Editing a minibinder against GDP-mannose pyrophosphatase

A tyrosine on a β-strand marked this site on bacterial GDP-mannose pyrophosphatase, with leucine-bearing loops and an acidic helix nearby. An 83-residue minibinder was modelled against it. All structures and binding outcomes here came from computation, and none was measured.

Target sequence: MRFDWLKNPRNAHTVKATVLESPDWVNVVALTPDEKVVVVYQHRFGTMETTTELPAGIVESGETSKEAAIRELKEETGYTSEEWEYLGYVEPNPAFLNNRCHHWAARNVKQTLLPEPGDGEHLAVDVMSLKEIGQEISEGRFRHSLAFTALSHLFDLRSLLMNS

Starting binder: HRSDRSTLSEEEQAAARAELRELARRAIELAEAKGLDPRFIRALERSFQNLEDLIDFAPERDPYYYERAIRSGRNLLEFVKQQ

A model of the two together, with the target as the first chain:
């Protein structure tokens, strides 16, 4: 954690800002040949909530965001692909974080391995149609903001929500 | 509308867990019969444990997670058959 003294450009005041340093993140919109989305279920013991999420993780030192996306999809789900497209990035919380989350699409994915998530991760894998994704969103089980932004590059989110 | 699904009884939860455990037993026996790598078998066991966690941690015994866990367990068994 670091604190920076920043000048407010509008009124010349100086403020103390909290900055949390974080590596960059990735998430992956992984699409099967029949246009289903690979998802993971994450259970968080602190809130006792289970959410539907996209495969995601940290970009490690010495790794490109593409390399991280390929690695995280494989490790978390056992799915792989030869067809990757960069969708862009967002800033997860620029008020406090100094990192980016990179969005990747993987097409024609197939399961070639079993998942091997890290120790202490409780991830179950599923594959959902776009209609099922819309239901997840409308029923509140899929609510991760970074996943919405990744999906928005490929799909009309309003159309997904109209199915609920 | 998010809460218009029924809650499973304790008996229905136990039945779903038993169905998932039976899928796991069949998948592991098949993987062993095929002589698959012990690392593959351990990953398979962990995958089924993570599906059982969906059932065990389902809020208010929501039948949605049970249905997804069973479907995913069937898909895992099919994956082993193709190995």
């Amino acid at each position: 954690m670091r604190f920076d003294w920043l000048k407010n450009p509008r009124n010349a005041h100086t403020v103390k800002a909290t900055v949390l340093e974080s590596p960059d993140w990735v998430n992956v919109v992984a699409l099967t040949p029949d246009e289903k989305v690979v998802v993971v279920y994450q259970h968080r013991f602190g809130t006792m909530e289970t959410t539907t999420e996209l495969p995601a993780g940290i970009v490690e030192s010495g790794e490109t965001s593409k390399e991280a996306a390929i690695r995280e999809l494989k490790e978390e789900t056992g799915y792989t692909s030869e067809e990757w497209e960069y969708l862009g990035y967002v800033e997860p919380n620029p008020a406090f974080l100094n990192n980016r989350c990179h969005h990747w699409a993987a097409r024609n994915v197939k399961q070639t391995l079993l998942p091997e998530p890290g120790d202490g991760e409780h991830l179950a894998v599923d594959v959902m149609s776009l209609k099922e994704i819309g239901q997840e969103i409308s029923e509140g089980r899929f609510r991760h903001s970074l996943a919405f932004t990744a999906l928005s590059h490929l799909f009309d989110l309003r159309s997904l929500l109209m199915n609920s | 509308h998010r809460s218009d699904r029924s809650t499973l009884s304790e008996e229905e939860q136990a039945a779903a867990r038993a169905e998932l455990r039976e899928l796991a037993r069949r998948a592991i026996e098949l993987a062993e019969a095929k002589g698959l790598d012990p690392r593959f078998i351990r990953a398979l066991e962990r995958s089924f444990q993570n599906l059982e966690d969906l059932i065990d941690f389902a809020p208010e015994r929501d039948p949605y997670y049970y249905e997804r866990a069973i479907r995913s367990g069937r898909n895992l068994l099919e994956f082993v058959k193709q190995q």

The starting binder, the first working design, met the target through its second helix (including Phe40 to Phe57) and its third (including Tyr64 to Phe79). Each mutant was compared with the working design of the moment.

1. Histidine in place of Arg39, with leucine in place of Phe79, had a negative predicted effect. Position 39 made no lasting contact either way. Phe79 had covered the target's loop from Gln111 to Leu114, whereas leucine reached only Gln111 and Leu114, so reduced coverage was the likelier cause.

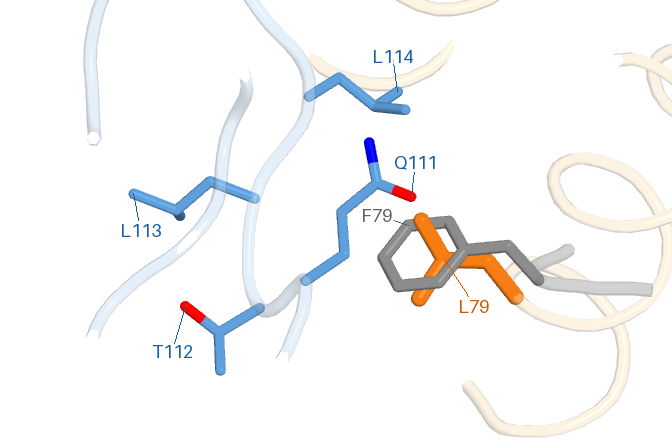
Leucine (orange) in place of Phe79 (gray), with target residues Gln111 to Leu114 in blue. Only one of the repeated predictions is pictured each time, with dashes for its possible hydrogen bonds; only those that persist from model to model count as bonds in the text.

2. With valine in place of Ala43 and glutamate in place of Tyr64, the predicted effect was strongly negative. Valine added contact with the target's Pro117. Tyr64, however, had hydrogen-bonded to target Glu136 and lain against Arg141, and glutamate instead put like charges together at Glu136. The binder's Arg68 also left target Tyr41, Asp126 and Glu132 for Glu136.

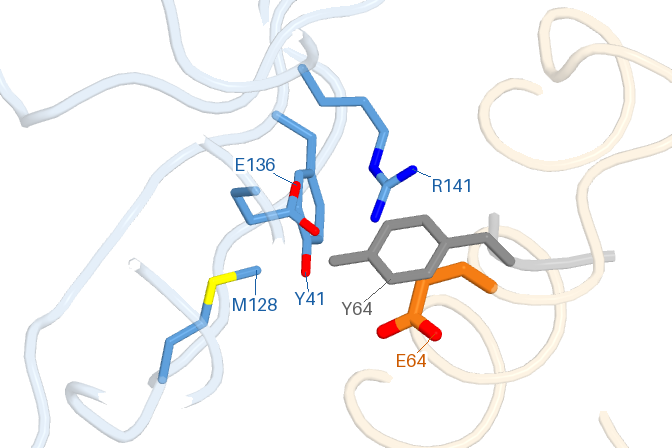
Glutamate in place of Tyr64, near target Glu136 and Arg141.

3. Arginine in place of Leu54 and phenylalanine in place of Tyr64 gave a strongly negative prediction. Arg54 kept contact with the target's Tyr41 but lost Ala124. Phe64 still rested on target Glu136 and Arg141, without a hydroxyl to bond to the glutamate. Either the missing hydroxyl or a charge on a largely nonpolar patch could have been responsible.

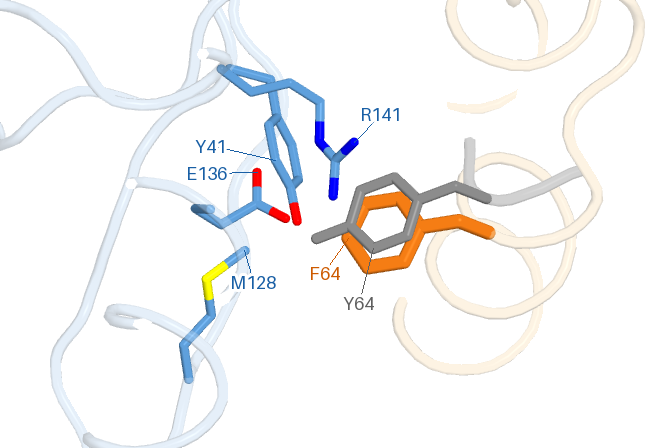
Phenylalanine in place of Tyr64, beside target Glu136 and Arg141.

4. For aspartate in place of Ala43 and methionine in place of Phe57, the predicted effect was positive, and this mutant became the working design. Asp43 lay on the target's Leu114, as alanine had. Methionine retained target His43 and exchanged Phe45 for Leu123. Its flexible chain may have fitted better than a rigid ring, though neither edit was tested alone.

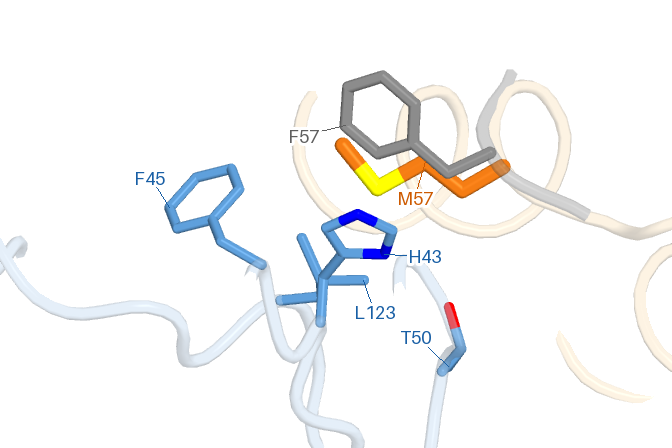
Methionine in place of Phe57, among target His43, Phe45 and Leu123.

5. Aspartate in place of Tyr64, together with alanine in place of Tyr65, was strongly negative in its predicted effect. Asp64 formed a salt bridge with the target's Arg141, but approached Glu139 and lost Glu136. Ala65 gave up the ring's contact with target Tyr41 and Thr50, and the binder's Arg68 lost its salt bridges. The new ion pair was apparently poor compensation.

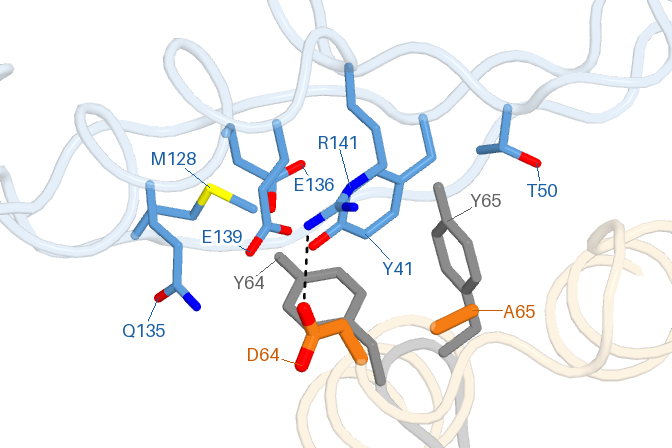
Aspartate in place of Tyr64 and alanine in place of Tyr65, with target Tyr41, Thr50, Glu139 and Arg141.

6. The prediction was negative for arginine in place of Leu51 and phenylalanine in place of Leu54. Arg51, like the leucine, only grazed the target. Phe54 extended from target Tyr41 to Thr50 and Leu123, but the binder's Asp43, Asn50 and Arg68 all lost contacts. The larger ring may have unsettled its neighbours.

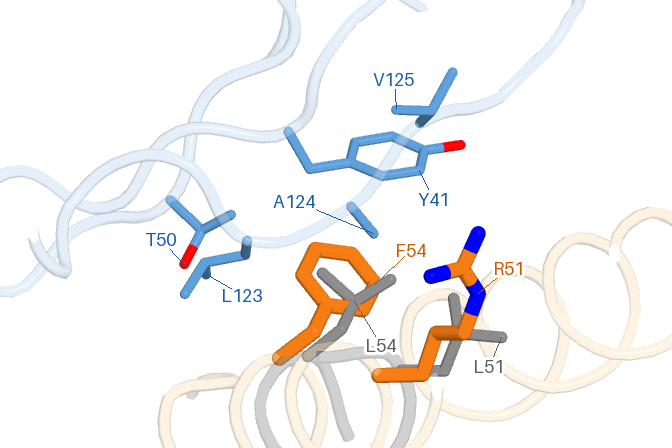
Arginine in place of Leu51 and phenylalanine in place of Leu54, facing target Tyr41, Thr50 and Leu123.

7. Histidine in place of Tyr65 and phenylalanine in place of Arg68 had a strongly negative predicted effect. His65 hydrogen-bonded to the target's Thr50 but left Tyr41. Arg68 had paired with target Asp126 and Glu132 and bonded to the Val127 backbone, which a phenyl ring cannot do. Phe68 lay against target Tyr41, Thr50 and Arg141 instead, and the whole binder shifted.

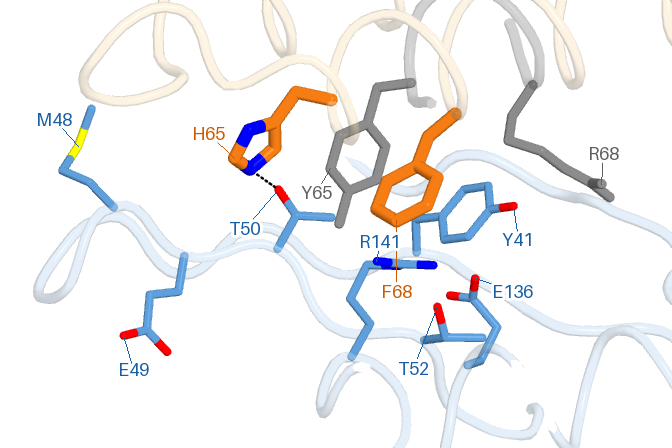
Histidine in place of Tyr65 and phenylalanine in place of Arg68, near target Tyr41, Thr50 and Arg141.

8. Aspartate in place of Asn50, with arginine in place of Tyr64, left the prediction essentially unchanged, and neither was kept. Asp50 lost the hydrogen bond to the target's Leu123 backbone. Arg64 paired with target Glu139, despite nearing Arg141, while the binder's Arg68 moved from Asp126 and Glu132 to Glu136. New pairings on this acidic surface may have offset the losses.

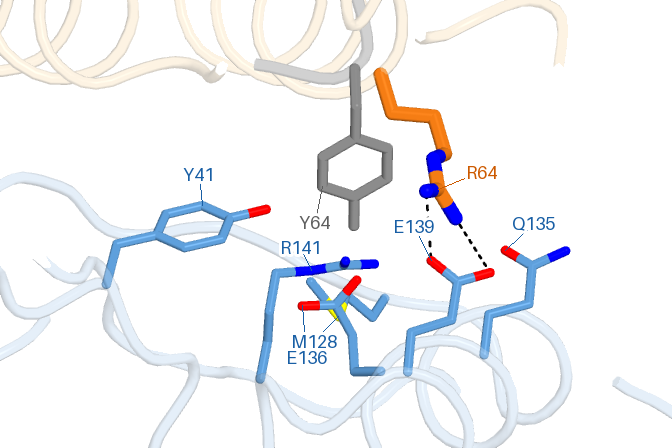
Arginine in place of Tyr64, with target Glu136, Glu139 and Arg141.

9. Alanine in place of Tyr64 and methionine in place of Leu76 produced a negative predicted effect. Position 76 lost what had been only a marginal contact. Alanine fell short of the target's Glu136 and merely brushed Arg141, and the binder's Arg68 again lost its salt bridges. A new pairing of binder Asp62 with Arg141 seemed not to make up the difference.

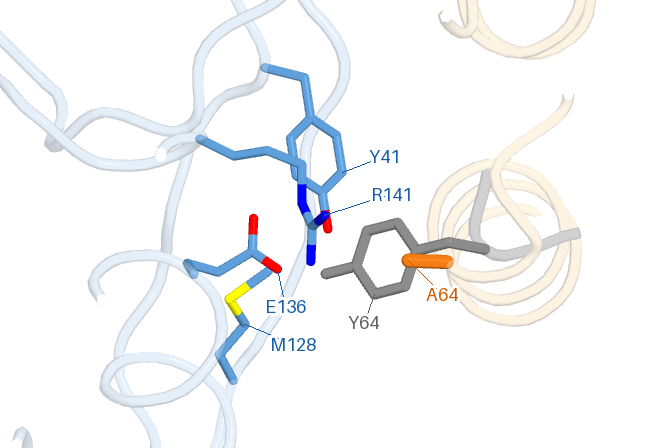
Alanine in place of Tyr64, opposite target Glu136 and Arg141.

10. With glutamate in place of Ser3 and asparagine in place of Asp43, the predicted effect was neutral, so the working design stood. Position 3, in a loop, stayed clear of the target. Asn43 remained on target Leu114 and added a hydrogen bond to Glu116, to no evident benefit.

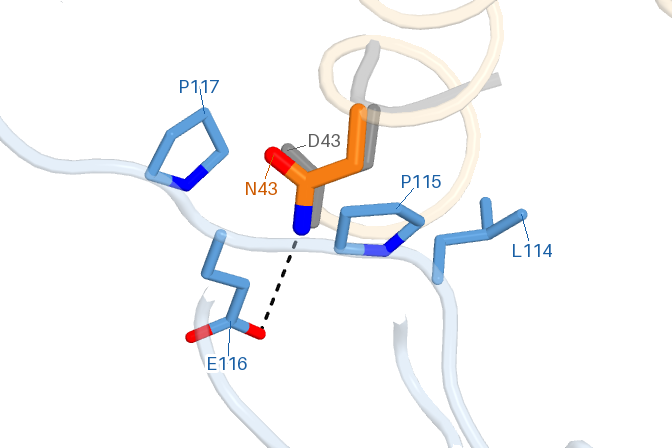
Asparagine in place of Asp43, beside target Leu114 and Glu116.

11. Lysine in place of Asp43 and tryptophan in place of Arg46 made little predicted difference and were not retained. Lys43 kept the target's Leu114 and formed a salt bridge with Glu116, while Trp46 rested on Pro117 as arginine had. Tolerance of a charge reversal suggested that charge mattered little at position 43.

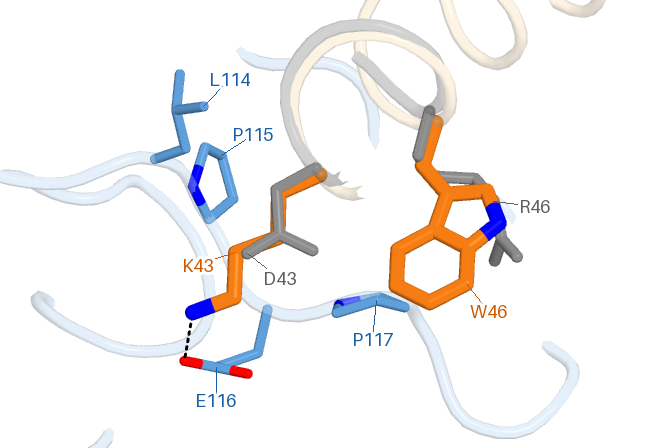
Lysine in place of Asp43 and tryptophan in place of Arg46, along target residues Leu114 to Pro117.

12. The predicted effect of glutamate in place of Asp53 and methionine in place of Arg68 was strongly negative. The longer Glu53 reached the target's His122. Met68 settled on target Tyr41 and Thr50, abandoning Asp126, Val127 and Glu132, and the binder's Asn50 lost Leu123. As in mutant 7, a nonpolar side chain seemed a poor substitute for a cation facing carboxylates.

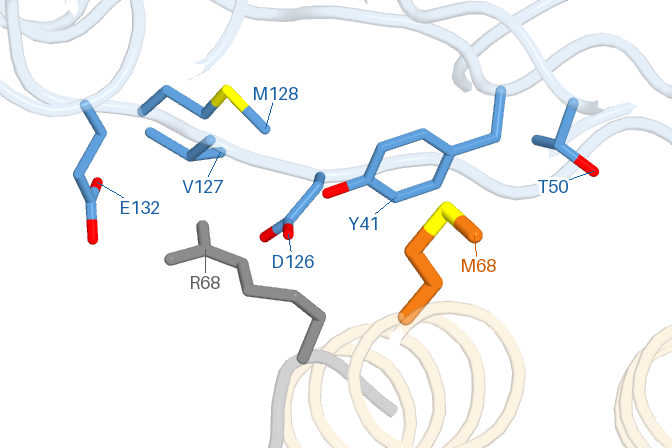
Methionine in place of Arg68, with target Tyr41, Thr50, Asp126 and Glu132.

13. Lysine in place of Leu36 and valine in place of Ser72 had a positive predicted effect, and both entered the working design. Serine had hydrogen-bonded to the target's Val125 backbone and Asp126, whereas valine simply sat against Asp126. The binder's Tyr64 gained a hydrogen bond to target Arg141. Loop position 36 had no stable contact before or after, and the contacts did not clearly explain the gain.

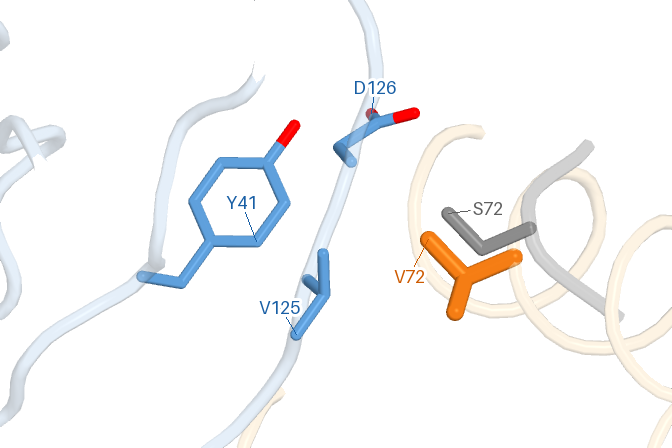
Valine in place of Ser72, next to target Val125 and Asp126.

14. For aspartate in place of Asn50 and methionine in place of Ala69, the predicted effect was negligible, and both were set aside. Asp50 again lost the bond to the target's Leu123 backbone. Met69 reached target Tyr41 and Ala124, which alanine had not, but the binder's Leu54 came off Tyr41. Gains and losses may have cancelled.

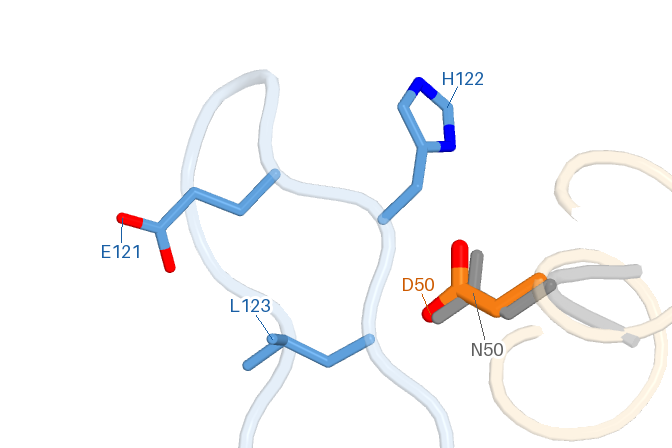
Aspartate in place of Asn50, near target Glu121, His122 and Leu123.

15. Isoleucine in place of Asn50 and tryptophan in place of Leu54 drew a negative prediction. Ile50 touched the target's His122 and Leu123 but could not bond to the backbone. Trp54 kept target Tyr41 and traded Leu123 for Ala124, while the binder's Met57 also lost Leu123. Since mutants 8 and 14 had tolerated losing that backbone bond, bulk at position 54 was the stronger suspect.

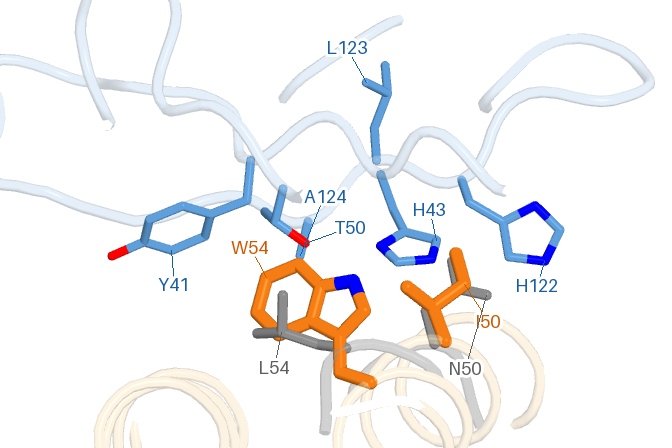
Isoleucine in place of Asn50 and tryptophan in place of Leu54, against target Tyr41, His122, Leu123 and Ala124.

16. With leucine in place of Val72 and glutamine in place of Phe79, the predicted effect was strongly negative. Leucine stayed on the target's Asp126, although the binder's Arg71 lost its salt bridge to Glu132. Polar Gln79 only skimmed target Gln111 and Leu114. As in mutant 1, the loop appeared to need the ring's broad face.

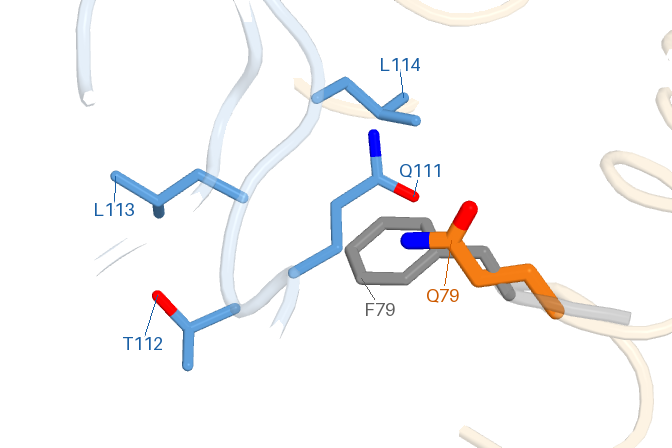
Glutamine in place of Phe79, over target residues Gln111 to Leu114.

The best design was mutant 13, carrying Lys36, Asp43, Met57 and Val72. Its interface was modelled with confidence, and its predicted binding was far better than that of the starting binder.

Final binder: HRSDRSTLSEEEQAAARAELRELARRAIELAEAKGKDPRFIRDLERSFQNLEDLIDMAPERDPYYYERAIRVGRNLLEFVKQQ

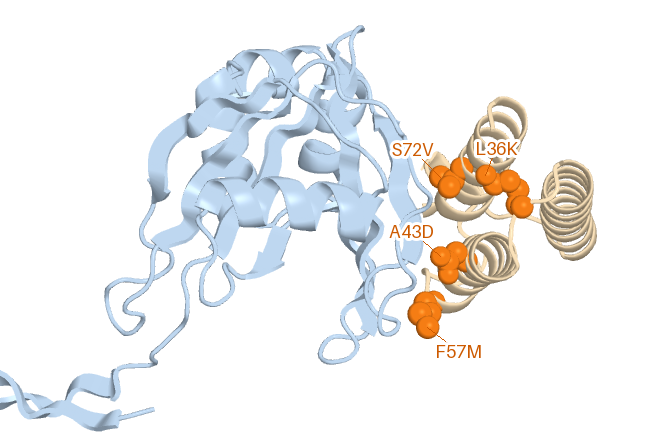
The final complex, with the target pale blue, the binder pale orange and side chains that differ from the start as orange spheres.

The predictions favored a binder with phenylalanine at 79 across the target's Gln111 to Leu114 loop, leucine at 54 on target Tyr41 and Leu123, and arginine at 68 facing target Asp126 and Glu132. Tyrosine suited position 64, against target Glu136 and Arg141, with arginine the only replacement seen in a tolerated mutant. Tyrosine also suited 65, on target Thr50. Methionine at 57 and valine at 72 belonged to the improved designs, while 43 accepted varied polar side chains. Because edits came in pairs, each preference remained an inference. The changes to avoid, on these predictions, were acidic or very small residues at 64, nonpolar ones at 68, larger or charged ones at 54, and loss of the rings at 65 and 79.